The target is AFULGI_00023410, a small UPF0235 family protein from the archaeon Archaeoglobus.

Target sequence: MAKVEDAVREAKDGALISVHVSPGSKEVSFSYDEWRRAVEVRIRSPAKEGKANRELLGIFRQIFGEVELVSGEKSRSKVLKVKGSKEEAVEKLRGLIEGR

The binder is a nanobody (VHH), and its starting sequence is: EVQLVESGGGLVQPGGSLRLSCAASGFTFSLYFMSWVRQAPGKGLEWIGRIGIYGDTKYNPSLKSLVTISRDNSKNTLYLQMNSLRAEDTATYYCARASILSLLNSSNELEALEYWGQGTTVTVSS

The site spans helical residues of the target (Ile59, Gln62 to Phe64, Glu91, Lys92, Gly95 and Leu96), Phe30 on a strand, and loop residues Glu27, Val28, Arg44, Gly65, Gly99 and Arg100. Numbering runs sequentially along each chain, with no antibody scheme. Below, target residues are marked as such, and all others belong to the binder. All structures and binding outcomes here come from computation, not from measurement. Each candidate is built on the running best, initially the starting design, and compared with it.

Does p.Leu101Ala/p.Asn105Tyr make the binder–target association less stable?

Prediction: Yes, far less stable. In CDR3, Leu101 rests against target Phe30 and Gly99, while Asn105 hydrogen-bonds to target Arg44 and the backbone of target Val28. The candidate cannot be placed reliably on the target, and the pairing leaves each change's share of the loss unclear.

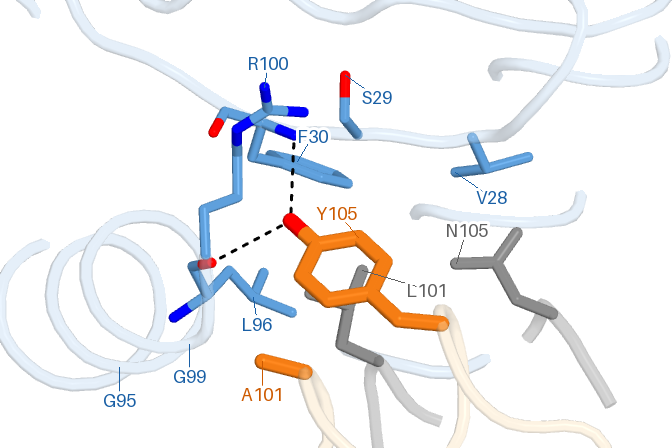
The p.Leu101Ala/p.Asn105Tyr changes, with old side chains gray, new ones orange and target residues, including Val28, Phe30 and Gly99, blue. Each close-up shows one of several predicted models, with close polar atoms joined by dashes; a bond that most other predictions lack is treated as absent in the text.

Does the p.Tyr54Asn candidate retain, exceed or fall short of the binding of the running best?

Prediction: It exceeds it, and the change is carried forward. In CDR2, Tyr54 hydrogen-bonds to the backbone of target Phe64. Asn54 bonds instead to the backbone of target Gln62 and Ile63, still touching target Phe64 and Gly65. The short amide may let the binder settle closer: Ile53, Leu101 and Leu104 gain nonpolar contacts, although Thr28 loses its hydrogen bond to target Glu91.

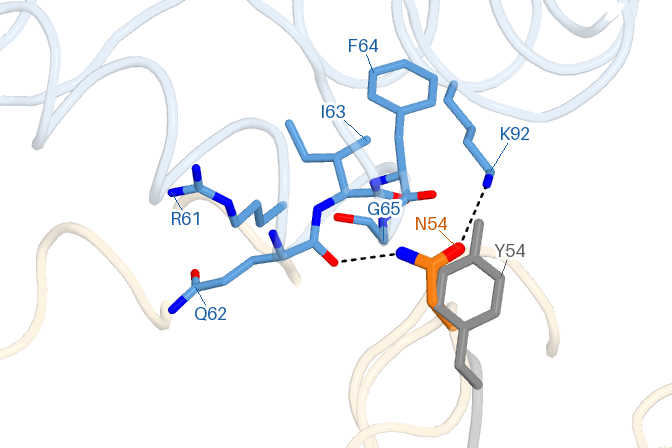
The p.Tyr54Asn change beside target Gln62, Ile63, Phe64 and Gly65.

Does p.Leu101Tyr/p.Asn105Ile make this binder stickier to the target?

Prediction: No, much less sticky. Leu101 sits among target Val28, Phe30, Leu96 and Gly99, where tyrosine may be too bulky, and isoleucine cannot make the side-chain hydrogen bonds of Asn105. No dependable bound structure emerges to test either explanation.

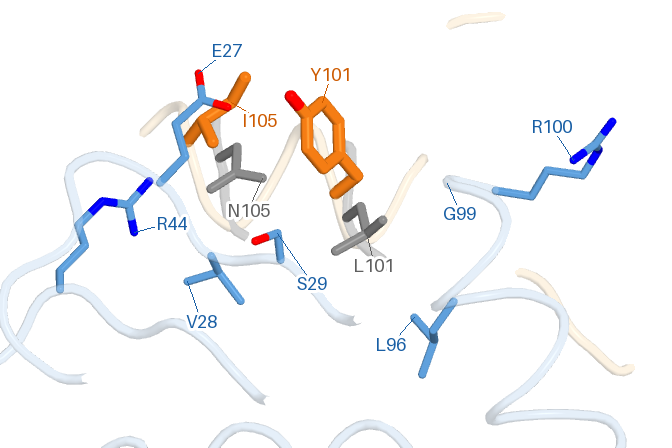
The p.Leu101Tyr/p.Asn105Ile candidate laid onto the earlier design's pose, near target Val28, Arg44 and Leu96.

If the budget covers only candidates that improve binding, does p.Asn54Phe qualify?

Prediction: It doesn't; binding goes down. Phenylalanine still lies against target Phe64 and Gly65, but the hydrogen bonds to the backbone of target Gln62 and Ile63 disappear. Ile53 and Ile100 also lose touch with target Ile63, suggesting that the amide helps seat the surrounding interface.

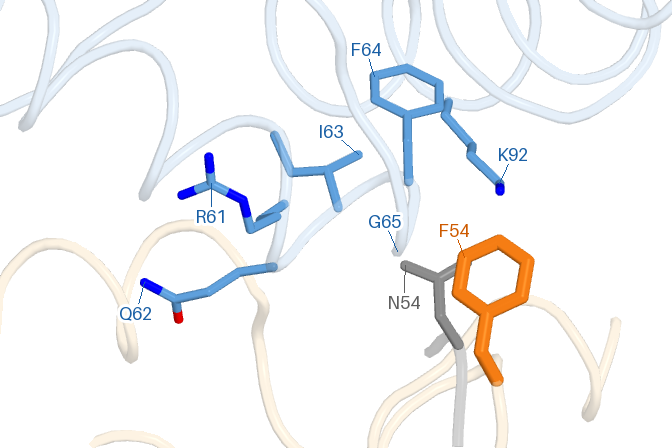
The p.Asn54Phe change with target Gln62 through Gly65.

Is the association less stable with p.Asn54Trp/p.Ser99Lys?

Prediction: Yes, it is less stable. Trp54 touches only target Gly65 and gives up the asparagine's hydrogen bonds. In CDR3, Ser99 only grazes target Arg100, whereas Lys99 lies against it and bonds to the backbone of target Gly99. The loss at position 54 plausibly outweighs that gain, though neither change is tested alone.

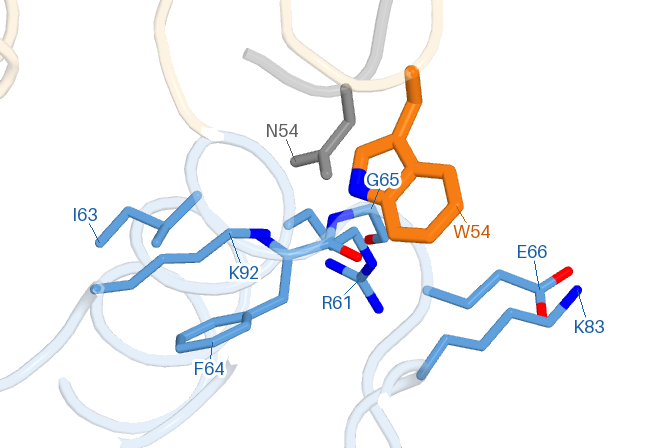
The p.Asn54Trp change near target Ile63, Phe64 and Gly65.

Does p.Asn105Ser match, exceed or fall short of the running best in binding?

Prediction: It falls far short. Asn105 touches target Glu27 and links target Arg44 and the target Val28 backbone through hydrogen bonds. Serine is also polar but may be too short to span this gap, and the candidate has no trustworthy placement.

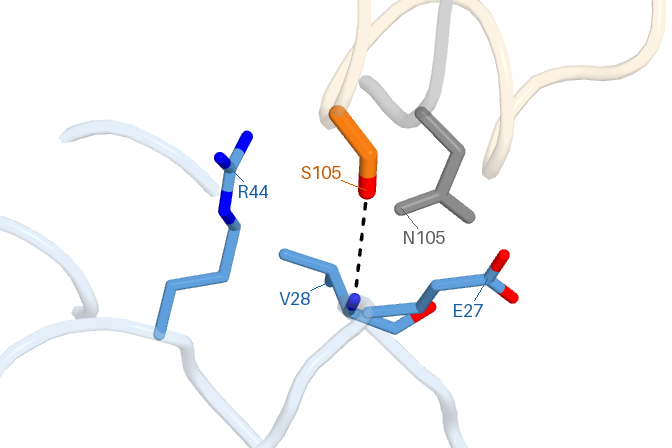
The p.Asn105Ser change with target Glu27, Val28 and Arg44.

Is the binder stickier with p.Ile100Tyr?

Prediction: No, far less sticky. Ile100 of CDR3 nestles against target Gln62, Ile63 and Leu96. A rigid ring tipped with a hydroxyl may not fit that largely nonpolar space, although the modelled complex is too uncertain to show it.

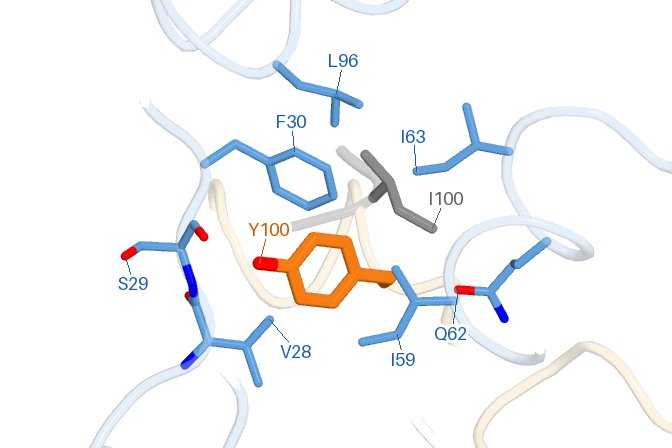
The p.Ile100Tyr change among target Phe30, Gln62, Ile63 and Leu96.

Does p.Leu101Ala earn a place in a budget reserved for better binders?

Prediction: It doesn't; binding drops. Leucine reaches target Val28, Phe30, Leu96 and Gly99, while alanine makes no lasting contact, probably leaving this hydrophobic patch uncovered. Asn54 also loses its bond to the backbone of target Gln62.

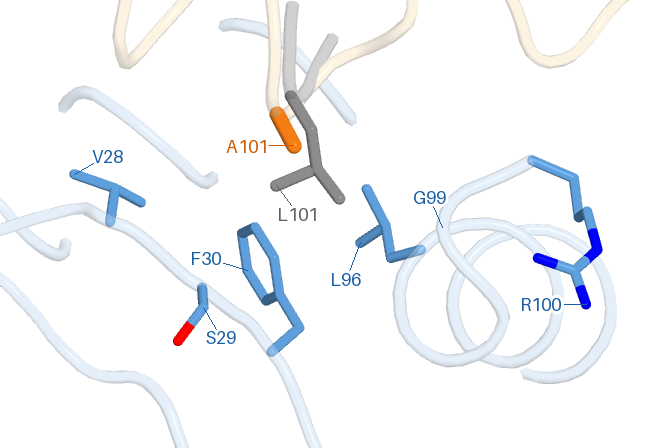
The p.Leu101Ala change facing target Val28, Phe30, Leu96 and Gly99.

Does p.Ile53Tyr/p.Asn105Phe destabilize the association?

Prediction: Yes, severely. Ile53 in CDR2 touches target Ile63, and Asn105 bonds to target Val28 and Arg44. With both replaced by rings, no convincing bound arrangement appears. The earlier serine result makes the loss of Asn105 a likely contributor, but the effect of Tyr53 is unknown.

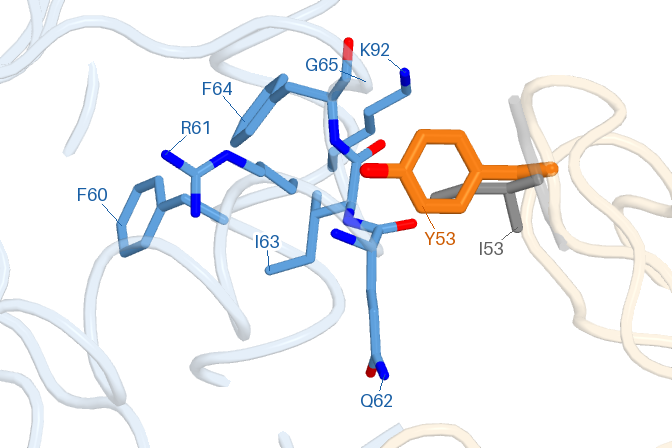
The p.Ile53Tyr change laid onto the earlier design's pose, near target Gln62, Ile63 and Lys92.

Does the p.Ile53Leu/p.Leu103Ile candidate retain, exceed or fall short of the running best's binding?

Prediction: It exceeds it, and both changes join Asn54 in the running best. Position 53 moves from target Ile63 to target Lys92, whose long carbon chain can accommodate a nonpolar neighbor. Position 103 in CDR3 only brushes target Gln62, before and after. These modest differences do not clearly explain the gain or assign it to either change.

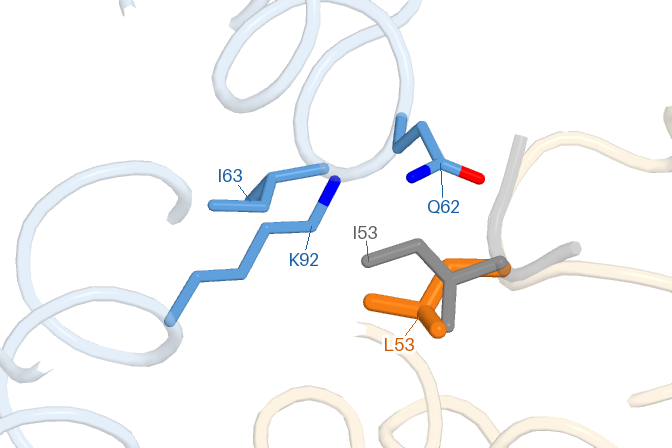
The p.Ile53Leu change with target Gln62, Ile63 and Lys92.

Does p.Phe33Ile/p.Leu104Tyr give a stickier binder?

Prediction: No, a much less sticky one. Position 33 in CDR1 hardly meets target Gln62 in either form. In CDR3, Tyr104 keeps the leucine's contacts with target Val28 and Ile59, reaches target Gln62 and bonds to the backbone of target Gly58. However, its own backbone no longer bonds to target Arg44, and contacts of Leu31, Leu53 and Leu101 shift or vanish. The ring may gain local contacts at the expense of the overall fit.

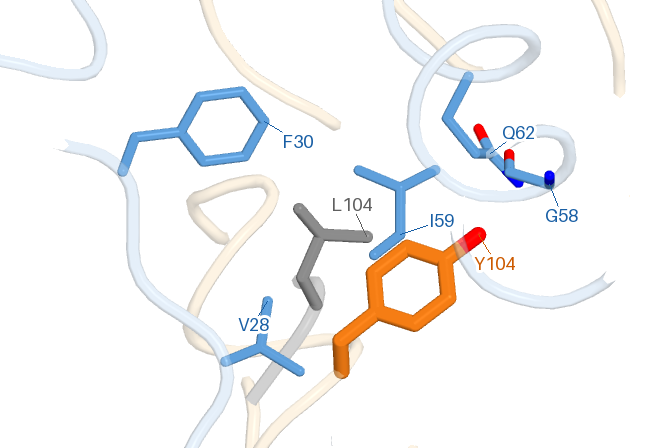
The p.Leu104Tyr change among target Val28, Gly58, Ile59 and Gln62.

With funds only for improved binding, does p.Arg50Leu/p.Asn105Gln qualify?

Prediction: It doesn't; binding falls sharply. Arg50 in CDR2 skims target Gln62, and Leu50 has no consistent contact. Gln105 still touches target Glu27 and bonds to the target Val28 backbone, but loses target Arg44. Phe33 gains a contact with target Gln62. The longer amide may have unsuitable geometry, though the change at position 50 could also matter.

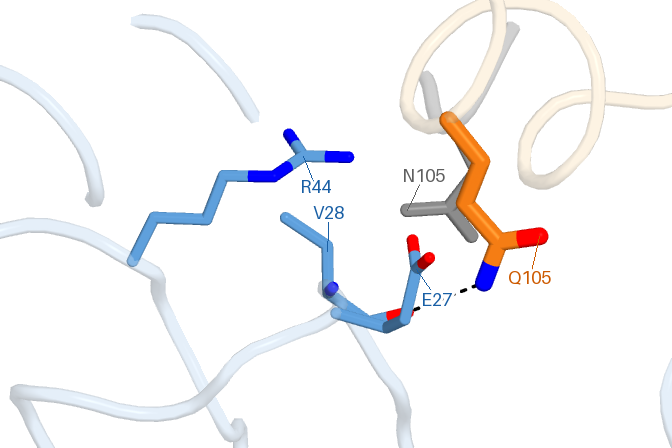
The p.Asn105Gln change beside target Glu27, Val28 and Arg44.

Does p.Ile100Val make the association less stable?

Prediction: No, stability is about the same, and the running best keeps Ile100. Both side chains touch target Ile63 and Leu96, so isoleucine's extra carbon appears to add little.

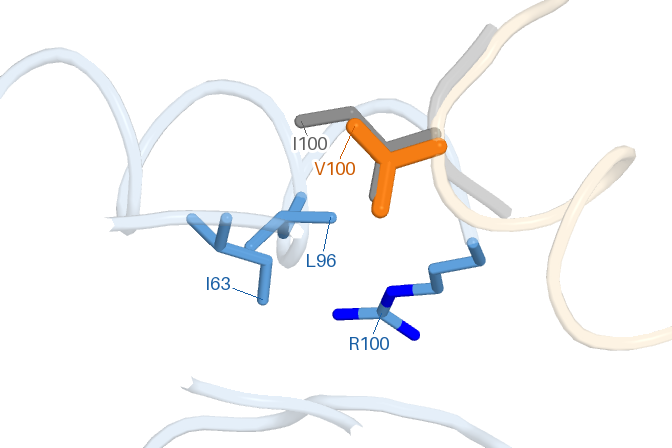
The p.Ile100Val change with target Ile63, Leu96 and Arg100.

With Leu53 and Ile103 now present, does p.Asn105Ser retain, exceed or fall short of the running best's binding?

Prediction: It falls far short again. Asn105 bonds to target Val28 and Arg44 in this background too, and the serine candidate finds no reliable binding position. The intervening changes do not appear to compensate for the shorter side chain.

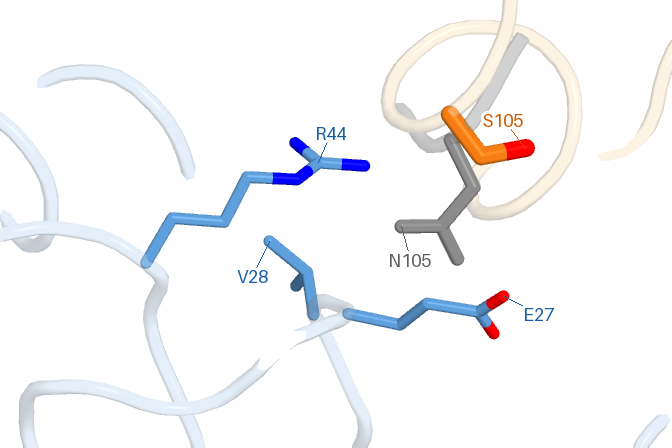
The p.Asn105Ser change near target Glu27, Val28 and Arg44.

Does p.Ile100Met/p.Asn105Lys make the binder stickier?

Prediction: Yes, stickier, and both changes are carried forward. Flexible Met100 keeps target Ile63 and Leu96 and extends to target Lys92, Gly95 and Arg100. The backbones of Met100 and Leu101 now bond to that of target Arg100. Lys105 gives up target Val28 but forms a salt bridge with target Glu27 and bonds to target Arg44 through its backbone, as Leu104 ceases to. Elsewhere, Phe33 meets target Ile63 and Asn54 bonds to target Lys92. Broader packing and charge pairing may both help, but their effects are not separated.

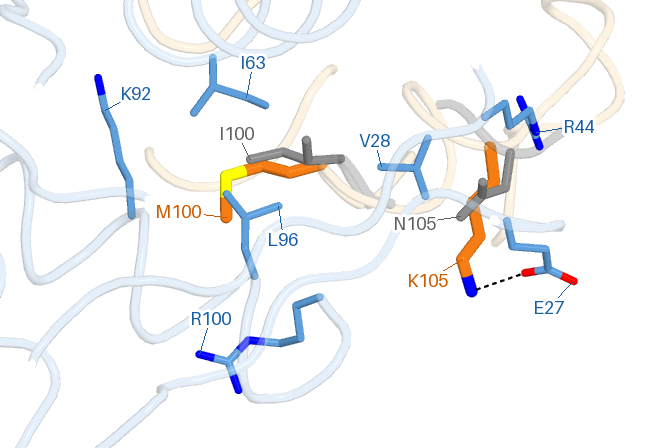
The p.Ile100Met/p.Asn105Lys changes with target Glu27, Arg44, Ile63, Leu96 and Arg100.

If only gains in binding are worth paying for, does p.Leu31Phe qualify?

Prediction: It doesn't; binding goes down steeply. Leu31 in CDR1 lies against target Glu91 and Lys92, and phenylalanine keeps only the former. Phe33 loses target Ile63, and Asn54 loses target Phe64 and Lys92, as though the ring pushes the neighboring loops out of place.

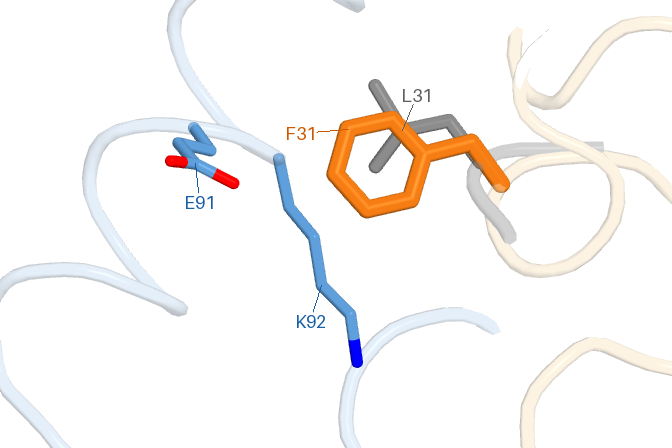
The p.Leu31Phe change beside target Glu91 and Lys92.

Is the complex less stable with p.Leu31Tyr?

Prediction: Yes, much less stable. Tyr31 leaves target Glu91 and Lys92 for target Arg100. Met100 loses both its packing and its backbone bond with that arginine, and Asn54 parts from target Phe64. An aromatic ring here again seems to disturb the wider fit.

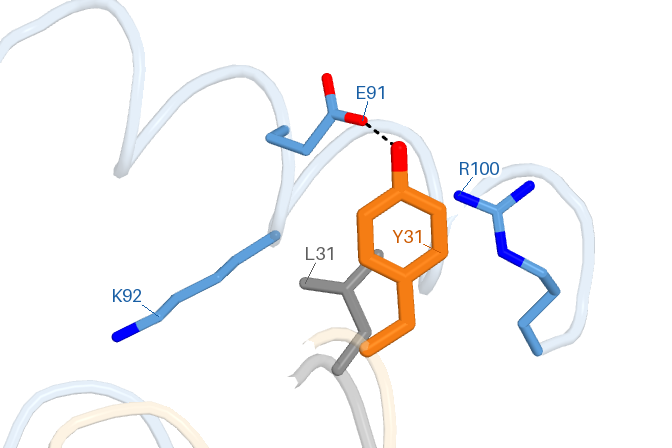
The p.Leu31Tyr change with target Glu91, Lys92 and Arg100.

Does p.Met100Leu/p.Leu101Gly retain, exceed or fall short of the binding of the running best?

Prediction: It falls far short. Leu100 reaches only target Gln62 and Ile63, and Gly101, lacking a side chain, abandons the patch around target Phe30 and Leu96. The backbone bonds to target Arg100 disappear, and CDR1 and CDR2 contacts rearrange. The earlier alanine result suggests that removing Leu101 accounts for part of the loss.

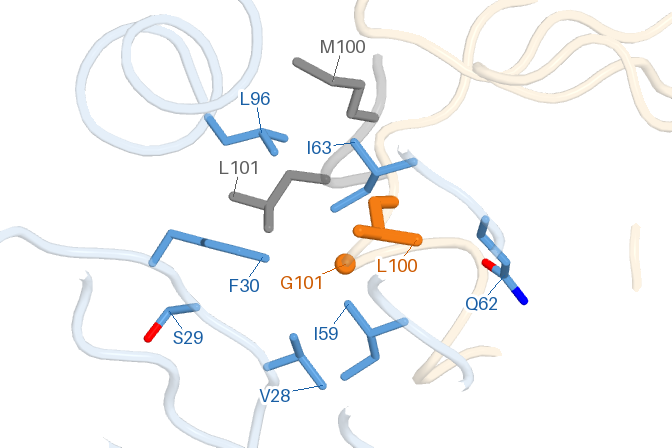
The p.Met100Leu/p.Leu101Gly changes among target Phe30, Gln62, Ile63 and Leu96.

The overall best design carries p.Ile53Leu/p.Tyr54Asn/p.Ile100Met/p.Leu103Ile/p.Asn105Lys. It is predicted to bind far better than the starting design, and its interface is modelled with confidence.

Final sequence: EVQLVESGGGLVQPGGSLRLSCAASGFTFSLYFMSWVRQAPGKGLEWIGRIGLNGDTKYNPSLKSLVTISRDNSKNTLYLQMNSLRAEDTATYYCARASMLSILKSSNELEALEYWGQGTTVTVSS

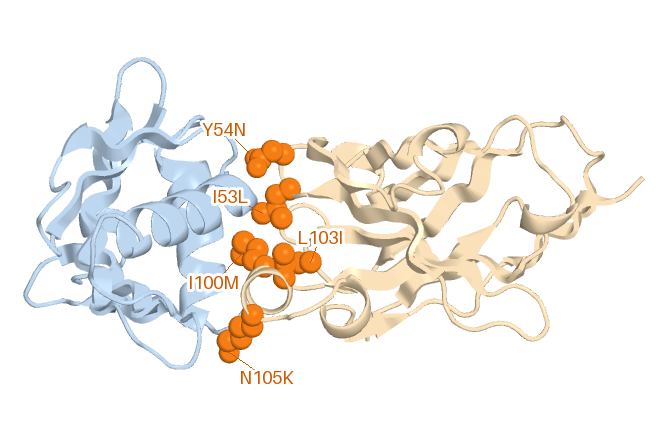
The whole final complex, with the target pale blue, the binder pale orange and side chains that differ from the start as orange spheres.

For this target, the predictions favor a nonpolar, non-aromatic core in CDR3: Met100 against target Ile63 and Leu96, Leu101 over target Phe30 and Leu96, and Leu104 against target Val28, Phe30 and Ile59. Leu31 and Leu53 extend the packing to target Lys92, and Phe33 adds to it at target Ile63.

Around that core, they favor well-placed polar groups. Position 54 does best with a small amide that bonds to the backbone near target Ile63. Position 105 suits asparagine bonded to target Val28 and Arg44 or, alongside Met100, lysine paired with target Glu27. The predictions argue against aromatic rings at positions 31, 54 and 100, against trimming Leu101, and against serine at 105. Rings at 53, 101, 104 and 105, and glutamine or isoleucine at 105, also warrant caution, although each is seen only together with another change.